# Mutations in a minibinder against an Mrr domain protein

A tryptophan on a β-strand, surrounded by a lysine-rich surface, marked the binding site on the target, a restriction endonuclease type IV Mrr domain-containing protein. All structures here were modeled, and every effect on binding is a prediction rather than a measurement.

Target sequence: MSFTFRHSAGFGKRIEYYIIGLMLKEGLDCYVPLVDDDGIDCVIRQDNGHFIEVQIKARSNDVKMGDAALFAALEHEKRENYFFVFYSERLQKKWIMSSEEFLKECVTNKAGKNSGKRSIWFNGCKTDENGEKKEYPKDKFNKYLADDFSRFKNIN

Starting binder sequence: MELDEDPEDVADLYLTIAMIQVEDGYSPEEVVEMLLEAAKNPGSELGQVLKAIREGDENAEKAAEVLKLLAKYLREAGYDEIVEEFERRLQ

In silico complex, binder last:
């Protein structure tokens, strides 16, 4: 029995729960909105009593080679107290960016039906000595790489 | 091997790729070379487009529309040199 359609449709939500689970394991106070229509996958109450909003974006292990951490055509405008968690399943890497950091680093489409939408590509791809293509995190985004979610415990 | 995607969506994807490569500091010639190298990937949309045009198969008209849209979008985005190099390489 194949679950291909069901797996494809559910990938993003499963990764959201996985990432939120990691946040909970680290002791973060996470709250999930009942309605998923405002670009918020969870809200975190920080140690100082302030709240931040988090959107989680993920690329599956099944994306084409070279695309492991390509996040294209996102609708986003500046938002206070708002963060992205970008996750690459193939690379097993996470990047954490505030709304302001994302807008500074992203590329904004200048034409076509996605004009004004934002894109970011965290990985490069090189051919190794055996002729095999290998993906790697781009150095320019290393300051956003996250092994944990300690950044969310205290902002400022 | 089917070219099922909307030509506009394929053209938008490769416009996005080209724009990111320019932001990474690549020259127009380098961007075109990277797109052509990516097109050697048999699973890529651009690879399927170039193959369909070269072989003149049943998808050739749809594939030509993708290239026409991509050139249009690149010009609208201000990447005329990329378009000129890409068209030169496709002669």
């Amino acid at each position: 029995m194949s679950f291909t359609f069901r797996h494809s449709a559910g990938f993003g939500k499963r990764i959201e729960y996985y990432i939120i689970g990691l946040m909970l394991k680290e002791g973060l106070d996470c709250y999930v909105p009942l309605v998923d229509d405002d670009g918020i996958d969870c809200v975190i109450r920080q140690d100082n009593g302030h709240f931040i909003e988090v959107q989680i974006k993920a690329r599956s292990n099944d994306v084409k080679m070279g695309d492991a951490a390509l996040f294209a055509a996102l609708e986003h405008e500046k938002r206070e107290n708002y963060f992205f968690v970008f996750y690459s399943e193939r690379l097993q890497k996470k990047w954490i960016m505030s709304s302001e950091e994302f807008l500074k680093e992203c590329v904004t489409n200048k034409a076509g039906k996605n004009s004004g939408k934002r894109s970011i590509w965290f990985n490069g791809c090189k051919t190794d000595e055996n002729g095999e293509k290998k993906e790697y995190p781009k150095d320019k985004f290393n300051k956003y790489l996250a092994d944990d979610f300690s950044r969310f415990k205290n902002i400022n | 091997m089917e070219l099922d995607e909307d030509p506009e969506d394929v053209a938008d994807l490769y416009l996005t790729i080209a724009m990111i490569q320019v932001e990474d500091g690549y020259s127009p010639e380098e961007v075109v070379e990277m797109l052509l190298e990516a097109a050697k990937n048999p699973g890529s949309e651009l690879g399927q487009v170039l193959k369909a045009i070269r072989e003149g198969d049943e998808n050739a008209e749809k594939a030509a529309e993708v290239l026409k849209l991509l050139a249009k979008y690149l010009r609208e985005a201000g990447y005329d040199e990329i378009v000129e190099e890409f068209e030169r390489r496709l002669q």

The 91-residue helical binder presented its first helix to target W121 and to the strand and loop spanning target V107 to N114. All mutations were in the binder, and each mutant was built from and compared with the running best, initially the starting design.

## 1. I20D and E45W

The predicted effect of I20D and E45W on binding was strongly negative, and both were discarded. In helix 1, I20 had packed against target V107 and W121, while E45 in helix 3 had formed a salt bridge with target K64. The mutant could not be placed reliably on the target. Burying a charge against nonpolar side chains and losing an ion pair were both plausible causes.

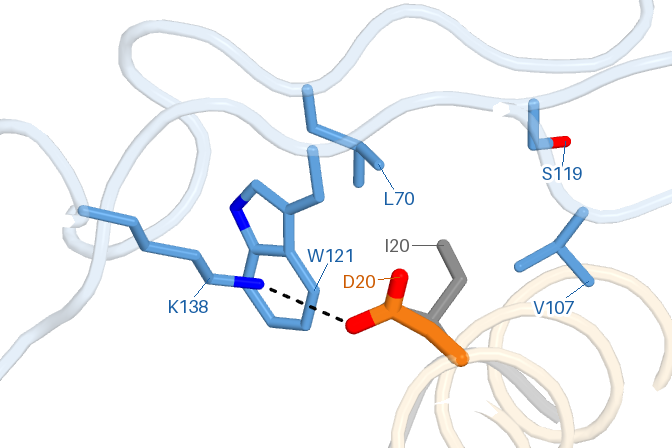
I20D near target V107 and W121, with the old side chain in gray, the new one in orange and target residues in blue. These views use one predicted model apiece and draw its polar contacts as dashes; the text goes by what most predictions agree on, which may be fewer bonds.

## 2. D9M and L15N

Our model suggested that D9M and L15N hindered recognition of the target, so neither was kept. Methionine could not replace the salt bridge from D9 to target K113, and N15 only grazed target A111, against which leucine had packed. New contacts from binder E8 to target K113 and binder D12 to target N114 apparently did not compensate.

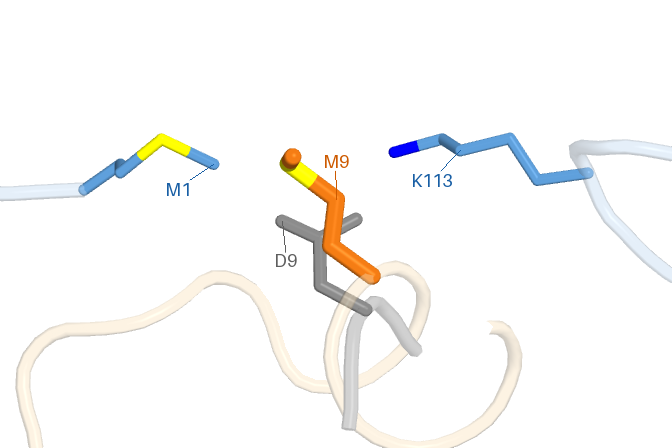
D9M near target K113.

## 3. E23R and Y73Q

Predicted affinity for the E23R/Y73Q mutant stayed about the same, and the starting design remained the running best. R23 preserved the packing against target V107 and added hydrogen bonds to the backbone of target K104 and C106. In helix 4, Q73 lay against target G112 as tyrosine had. The contacts did not explain why the added bonds brought no net gain.

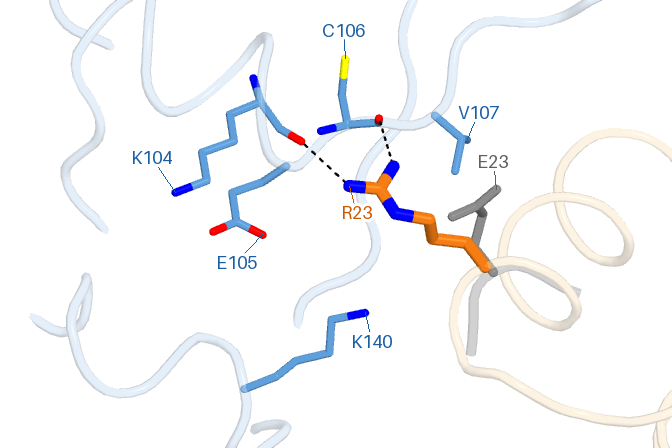
E23R near target K104, C106 and V107.

## 4. M19A and D24H

Carrying M19A and D24H, the binder was expected to attach far less firmly, and the pair was dropped. M19 had rested against target V107, N109 and K110, and D24 had paired with target K138 and K140. No dependable complex emerged. Alanine's short reach and histidine's lack of negative charge could each have contributed.

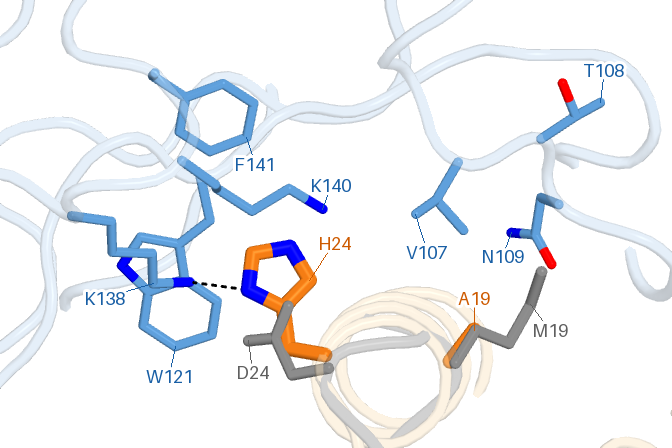
D24H and M19A near target V107, N109, K138 and K140.

## 5. M19Q and D80S

The computed effect of M19Q and D80S on binding was positive, and this mutant became the running best. Where methionine had only packed, Q19 hydrogen-bonded to target N109 and to the backbone of target T108 and K110. Glutamine has a similar reach, but its amide can donate and accept hydrogen bonds, which probably suited this exposed strand edge. Binder D12 also engaged target N114. Position 80, in helix 5, made no lasting target contact as either residue, although an indirect contribution remained possible.

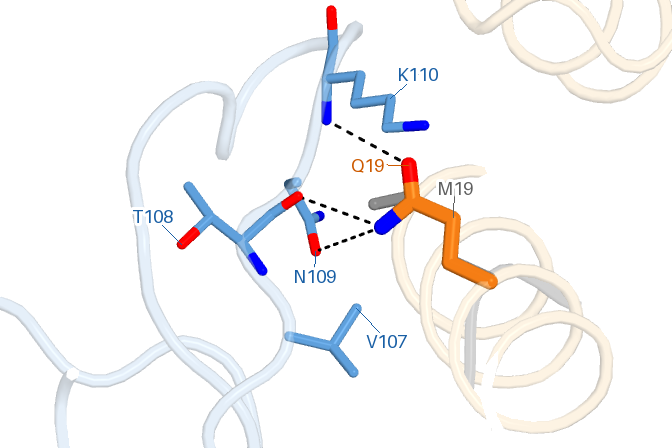
M19Q near target T108, N109 and K110.

## 6. D9E and Q19R

The model suggested that D9E and Q19R severely hindered recognition, and neither was retained. The mutant had no trustworthy bound structure in which to examine the former links from D9 to target K113 or from Q19 to target T108, N109 and K110. Glutamate conserved the charge but added length. Arginine, longer than glutamine and unable to accept hydrogen bonds through its side chain, may have fitted the strand poorly.

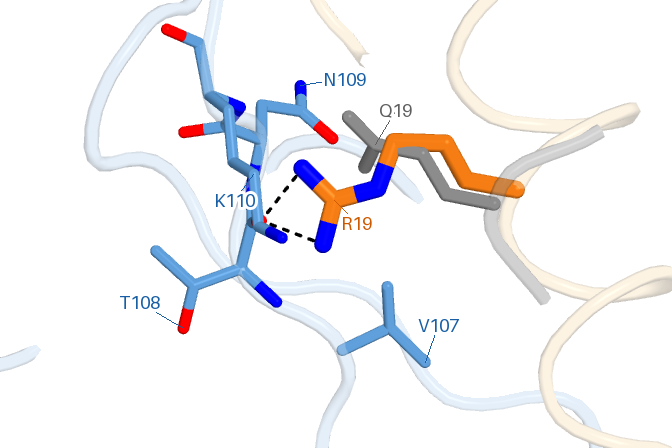
Q19R near target T108, N109 and K110.

## 7. E23K and E37D

Predicted affinity for the E23K/E37D mutant went up, making it the new running best. E23 had packed only against target V107, whereas K23 lay along target E105, C106 and V107 and hydrogen-bonded to the backbone of target K104 and C106. A lysine amine suits the exposed carbonyls at the end of a helix. In binder helix 2, D37 formed a salt bridge with target K133, which glutamate had scarcely reached. Binder Q19 also gained packing against target V107, while binder D6 lost a salt bridge to target K113. Arginine had made similar backbone bonds in mutant 3 without a net benefit, so K23 could not be given sole credit.

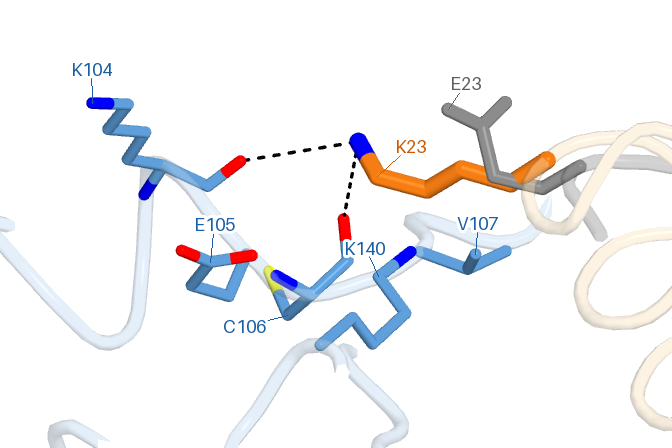
E23K near target K104, E105, C106 and V107.

## 8. D4R and A38M

With D4R and A38M, the binder was expected to attach about as firmly as before, and the running best was unchanged. Position 4, in a loop, had no persistent target contact before or after. M38 in helix 2 reached target W121, which alanine had not, but this extra packing brought no evident advantage.

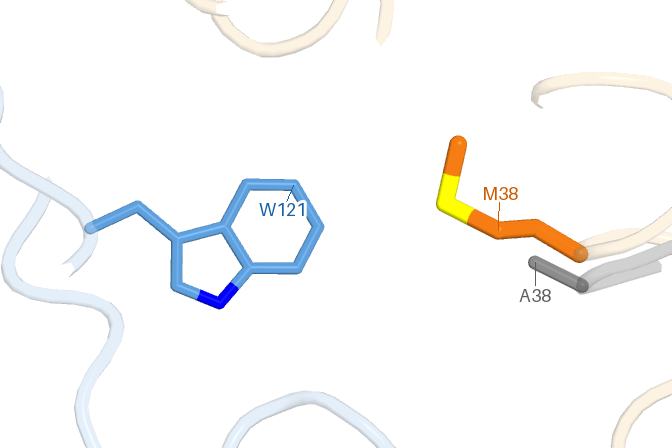
A38M near target W121.

## 9. D12N and M34E

The predicted effect of D12N and M34E on binding was negative, and both were set aside. D12 had hydrogen-bonded to target N114 and the backbone of target K113, whereas N12 only brushed the loop from target A111 to N114. A carboxylate may have held this loop better than a neutral amide. Position 34 formed no stable target contact in either form. Binder Y79 also lost its hydrogen bond to target K110, although binder E8 and Y73 gained contacts with the loop.

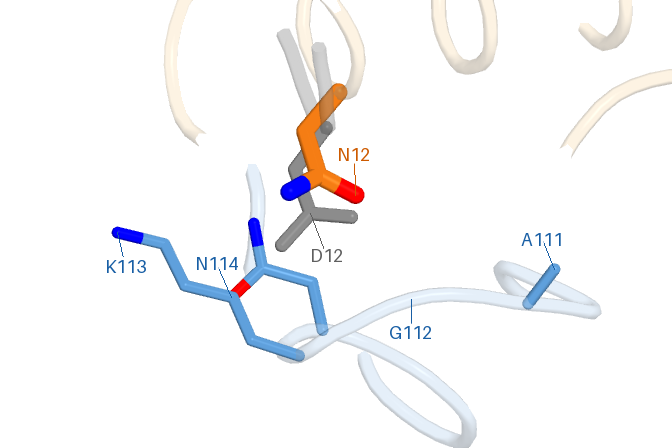
D12N near target K113 and N114.

## 10. Q19S and Y73E

Modeling suggested that Q19S and Y73E greatly hindered recognition, so the running best stood. S19 made only marginal contact with target V107 and none of glutamine's hydrogen bonds, probably because it was too short. E73 still packed against target G112. Packing also disappeared between binder D12 and target N114, and between binder A77 and target K110.

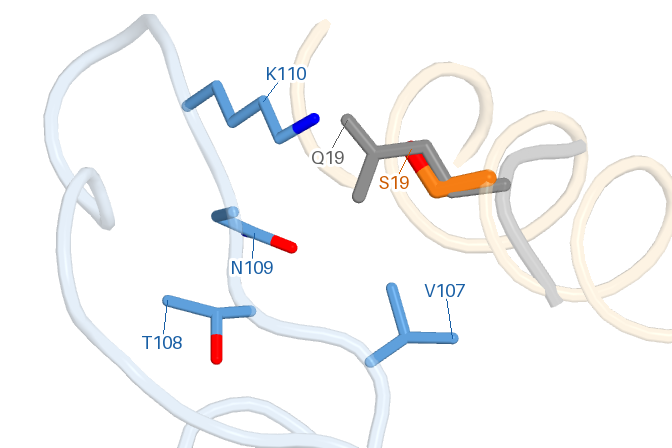
Q19S near target V107, T108, N109 and K110.

## 11. I20L and D24S

Predicted affinity for the I20L/D24S mutant fell sharply, and it was not carried forward. Its position on the target was too uncertain for contacts to be assigned. Leucine kept the nonpolar character of I20 but changed the shape offered to target V107 and W121. Serine removed the charge that had paired with target K138 and K140. As in mutant 4, loss of D24 accompanied a large decline, though neither mutant isolated it.

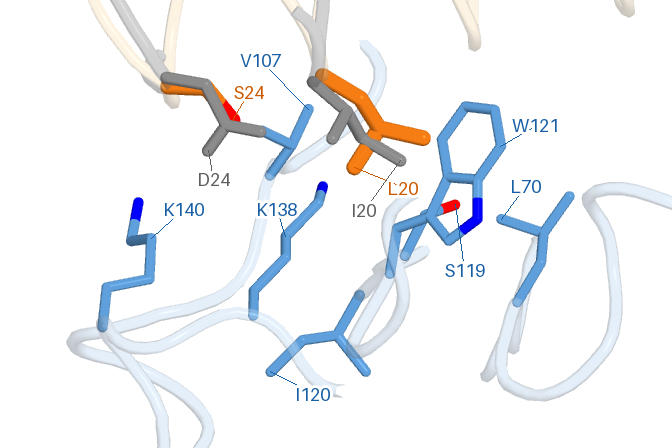
I20L and D24S near target V107, W121, K138 and K140.

## 12. D12E and L13M

Bearing D12E and L13M, the binder was expected to attach less firmly, and neither mutation was adopted. E12 retained hydrogen bonds to target K113 and N114 and packed more widely along their loop than aspartate had. M13 lost leucine's faint contact with target L70. These contacts offered no clear explanation for the decline.

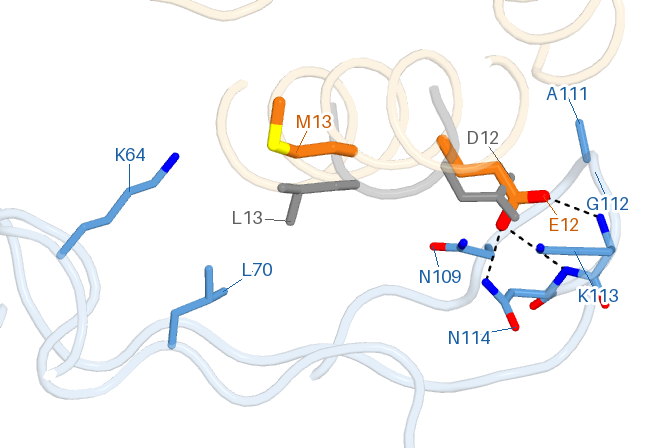
D12E and L13M near target L70, K113 and N114.

## 13. Q19M and D37E

The computed effect of Q19M and D37E on binding was strongly negative, and both reversions were rejected. M19 again packed against target V107, N109 and K110 without glutamine's hydrogen bonds, and E37 lost the salt bridge to target K133. Binder T16 also lost its bond to target N109, and binder A77 and Y79 lost their contacts with target K110. This supported the value of Q19 and D37 together without separating them.

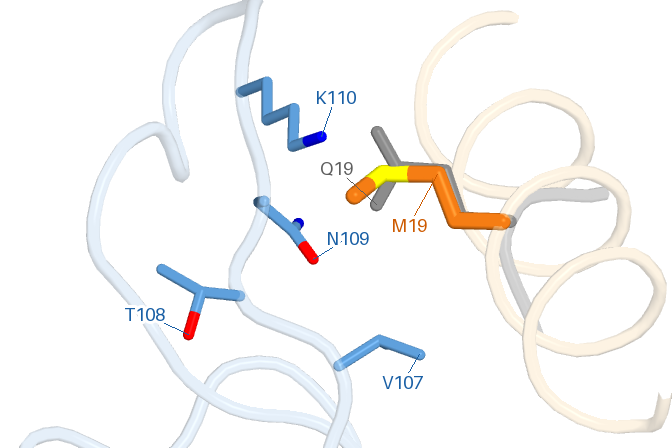
Q19M near target V107, N109 and K110.

## 14. I20Q and K23Q

Our model suggested that I20Q and K23Q left recognition largely unaffected, and the running best was kept. Q20 maintained packing against target V107 and W121, reached target I120 and hydrogen-bonded to the side chain and backbone of target S119. Q23 lost lysine's backbone bonds and touched only target V107. A gain may have offset a loss, but position 20 evidently could accommodate a neutral polar residue.

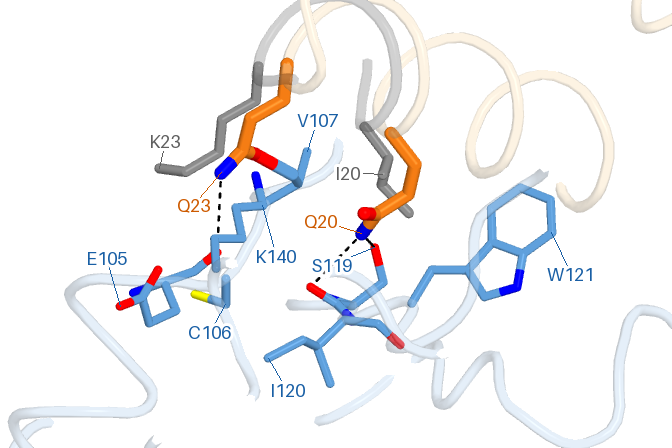
I20Q and K23Q near target C106, V107, S119 and W121.

## 15. I17L and E45Q

Predicted affinity for the I17L/E45Q mutant went down, and the pair was discarded. L17 packed against target W121 as isoleucine had, while neutral Q45 lost the salt bridge to target K64. The missing ion pair was the more visible cause, though a poorer leucine fit could not be excluded.

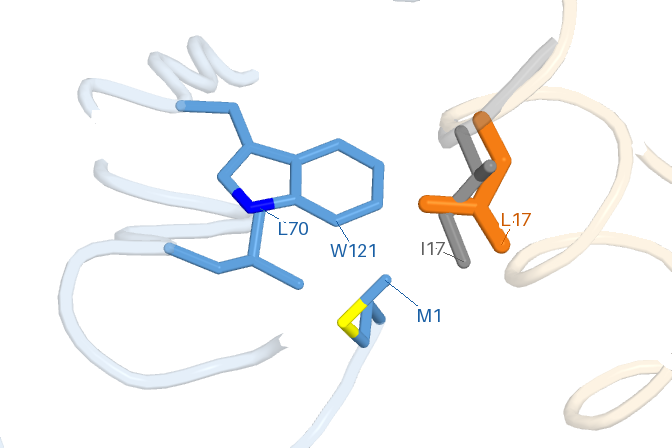
I17L near target W121.

## Best design and target preferences

The best design was mutant 7, carrying M19Q, E23K, E37D and D80S. Its interface was modeled with confidence, and its predicted binding was far better than that of the starting design.

Best design sequence: MELDEDPEDVADLYLTIAQIQVKDGYSPEEVVEMLLDAAKNPGSELGQVLKAIREGDENAEKAAEVLKLLAKYLREAGYSEIVEEFERRLQ

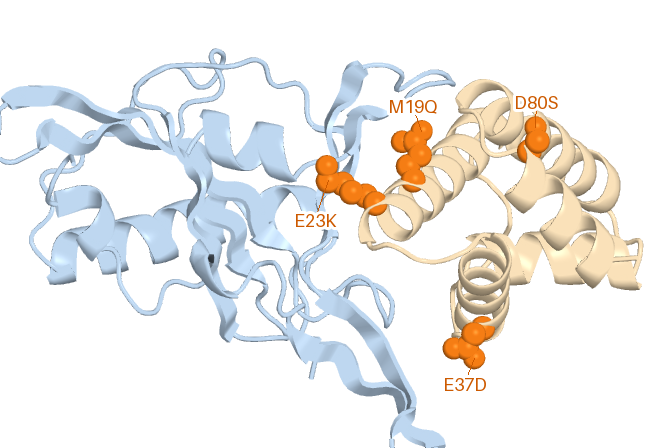
The whole final complex, with the target in pale blue, the binder in pale orange and side chains that differ from the start as orange spheres.

The predictions favored an interface carried mainly by binder helix 1. Position 19 called for glutamine, with the reach and amide to bond to target T108, N109 and K110. Isoleucines at 17 and 20 covered target W121, with glutamine a possible alternative at 20, and lysine at 23 engaged the backbone of target K104 and C106. Binder L15, T16, Y73, A77 and Y79 supported the stretch from target N109 to G112.

Around this center, the predictions favored acidic binder residues: D9 and D12 at the loop bearing target K113 and N114, D24 at target K138 and K140, D37 at target K133 and E45 at target K64. They argued against neutralizing or lengthening these side chains, against short, nonpolar or positively charged residues at 19, and against aspartate or leucine at 20. Because every mutant carried a pair of mutations, each single-position preference remained an inference.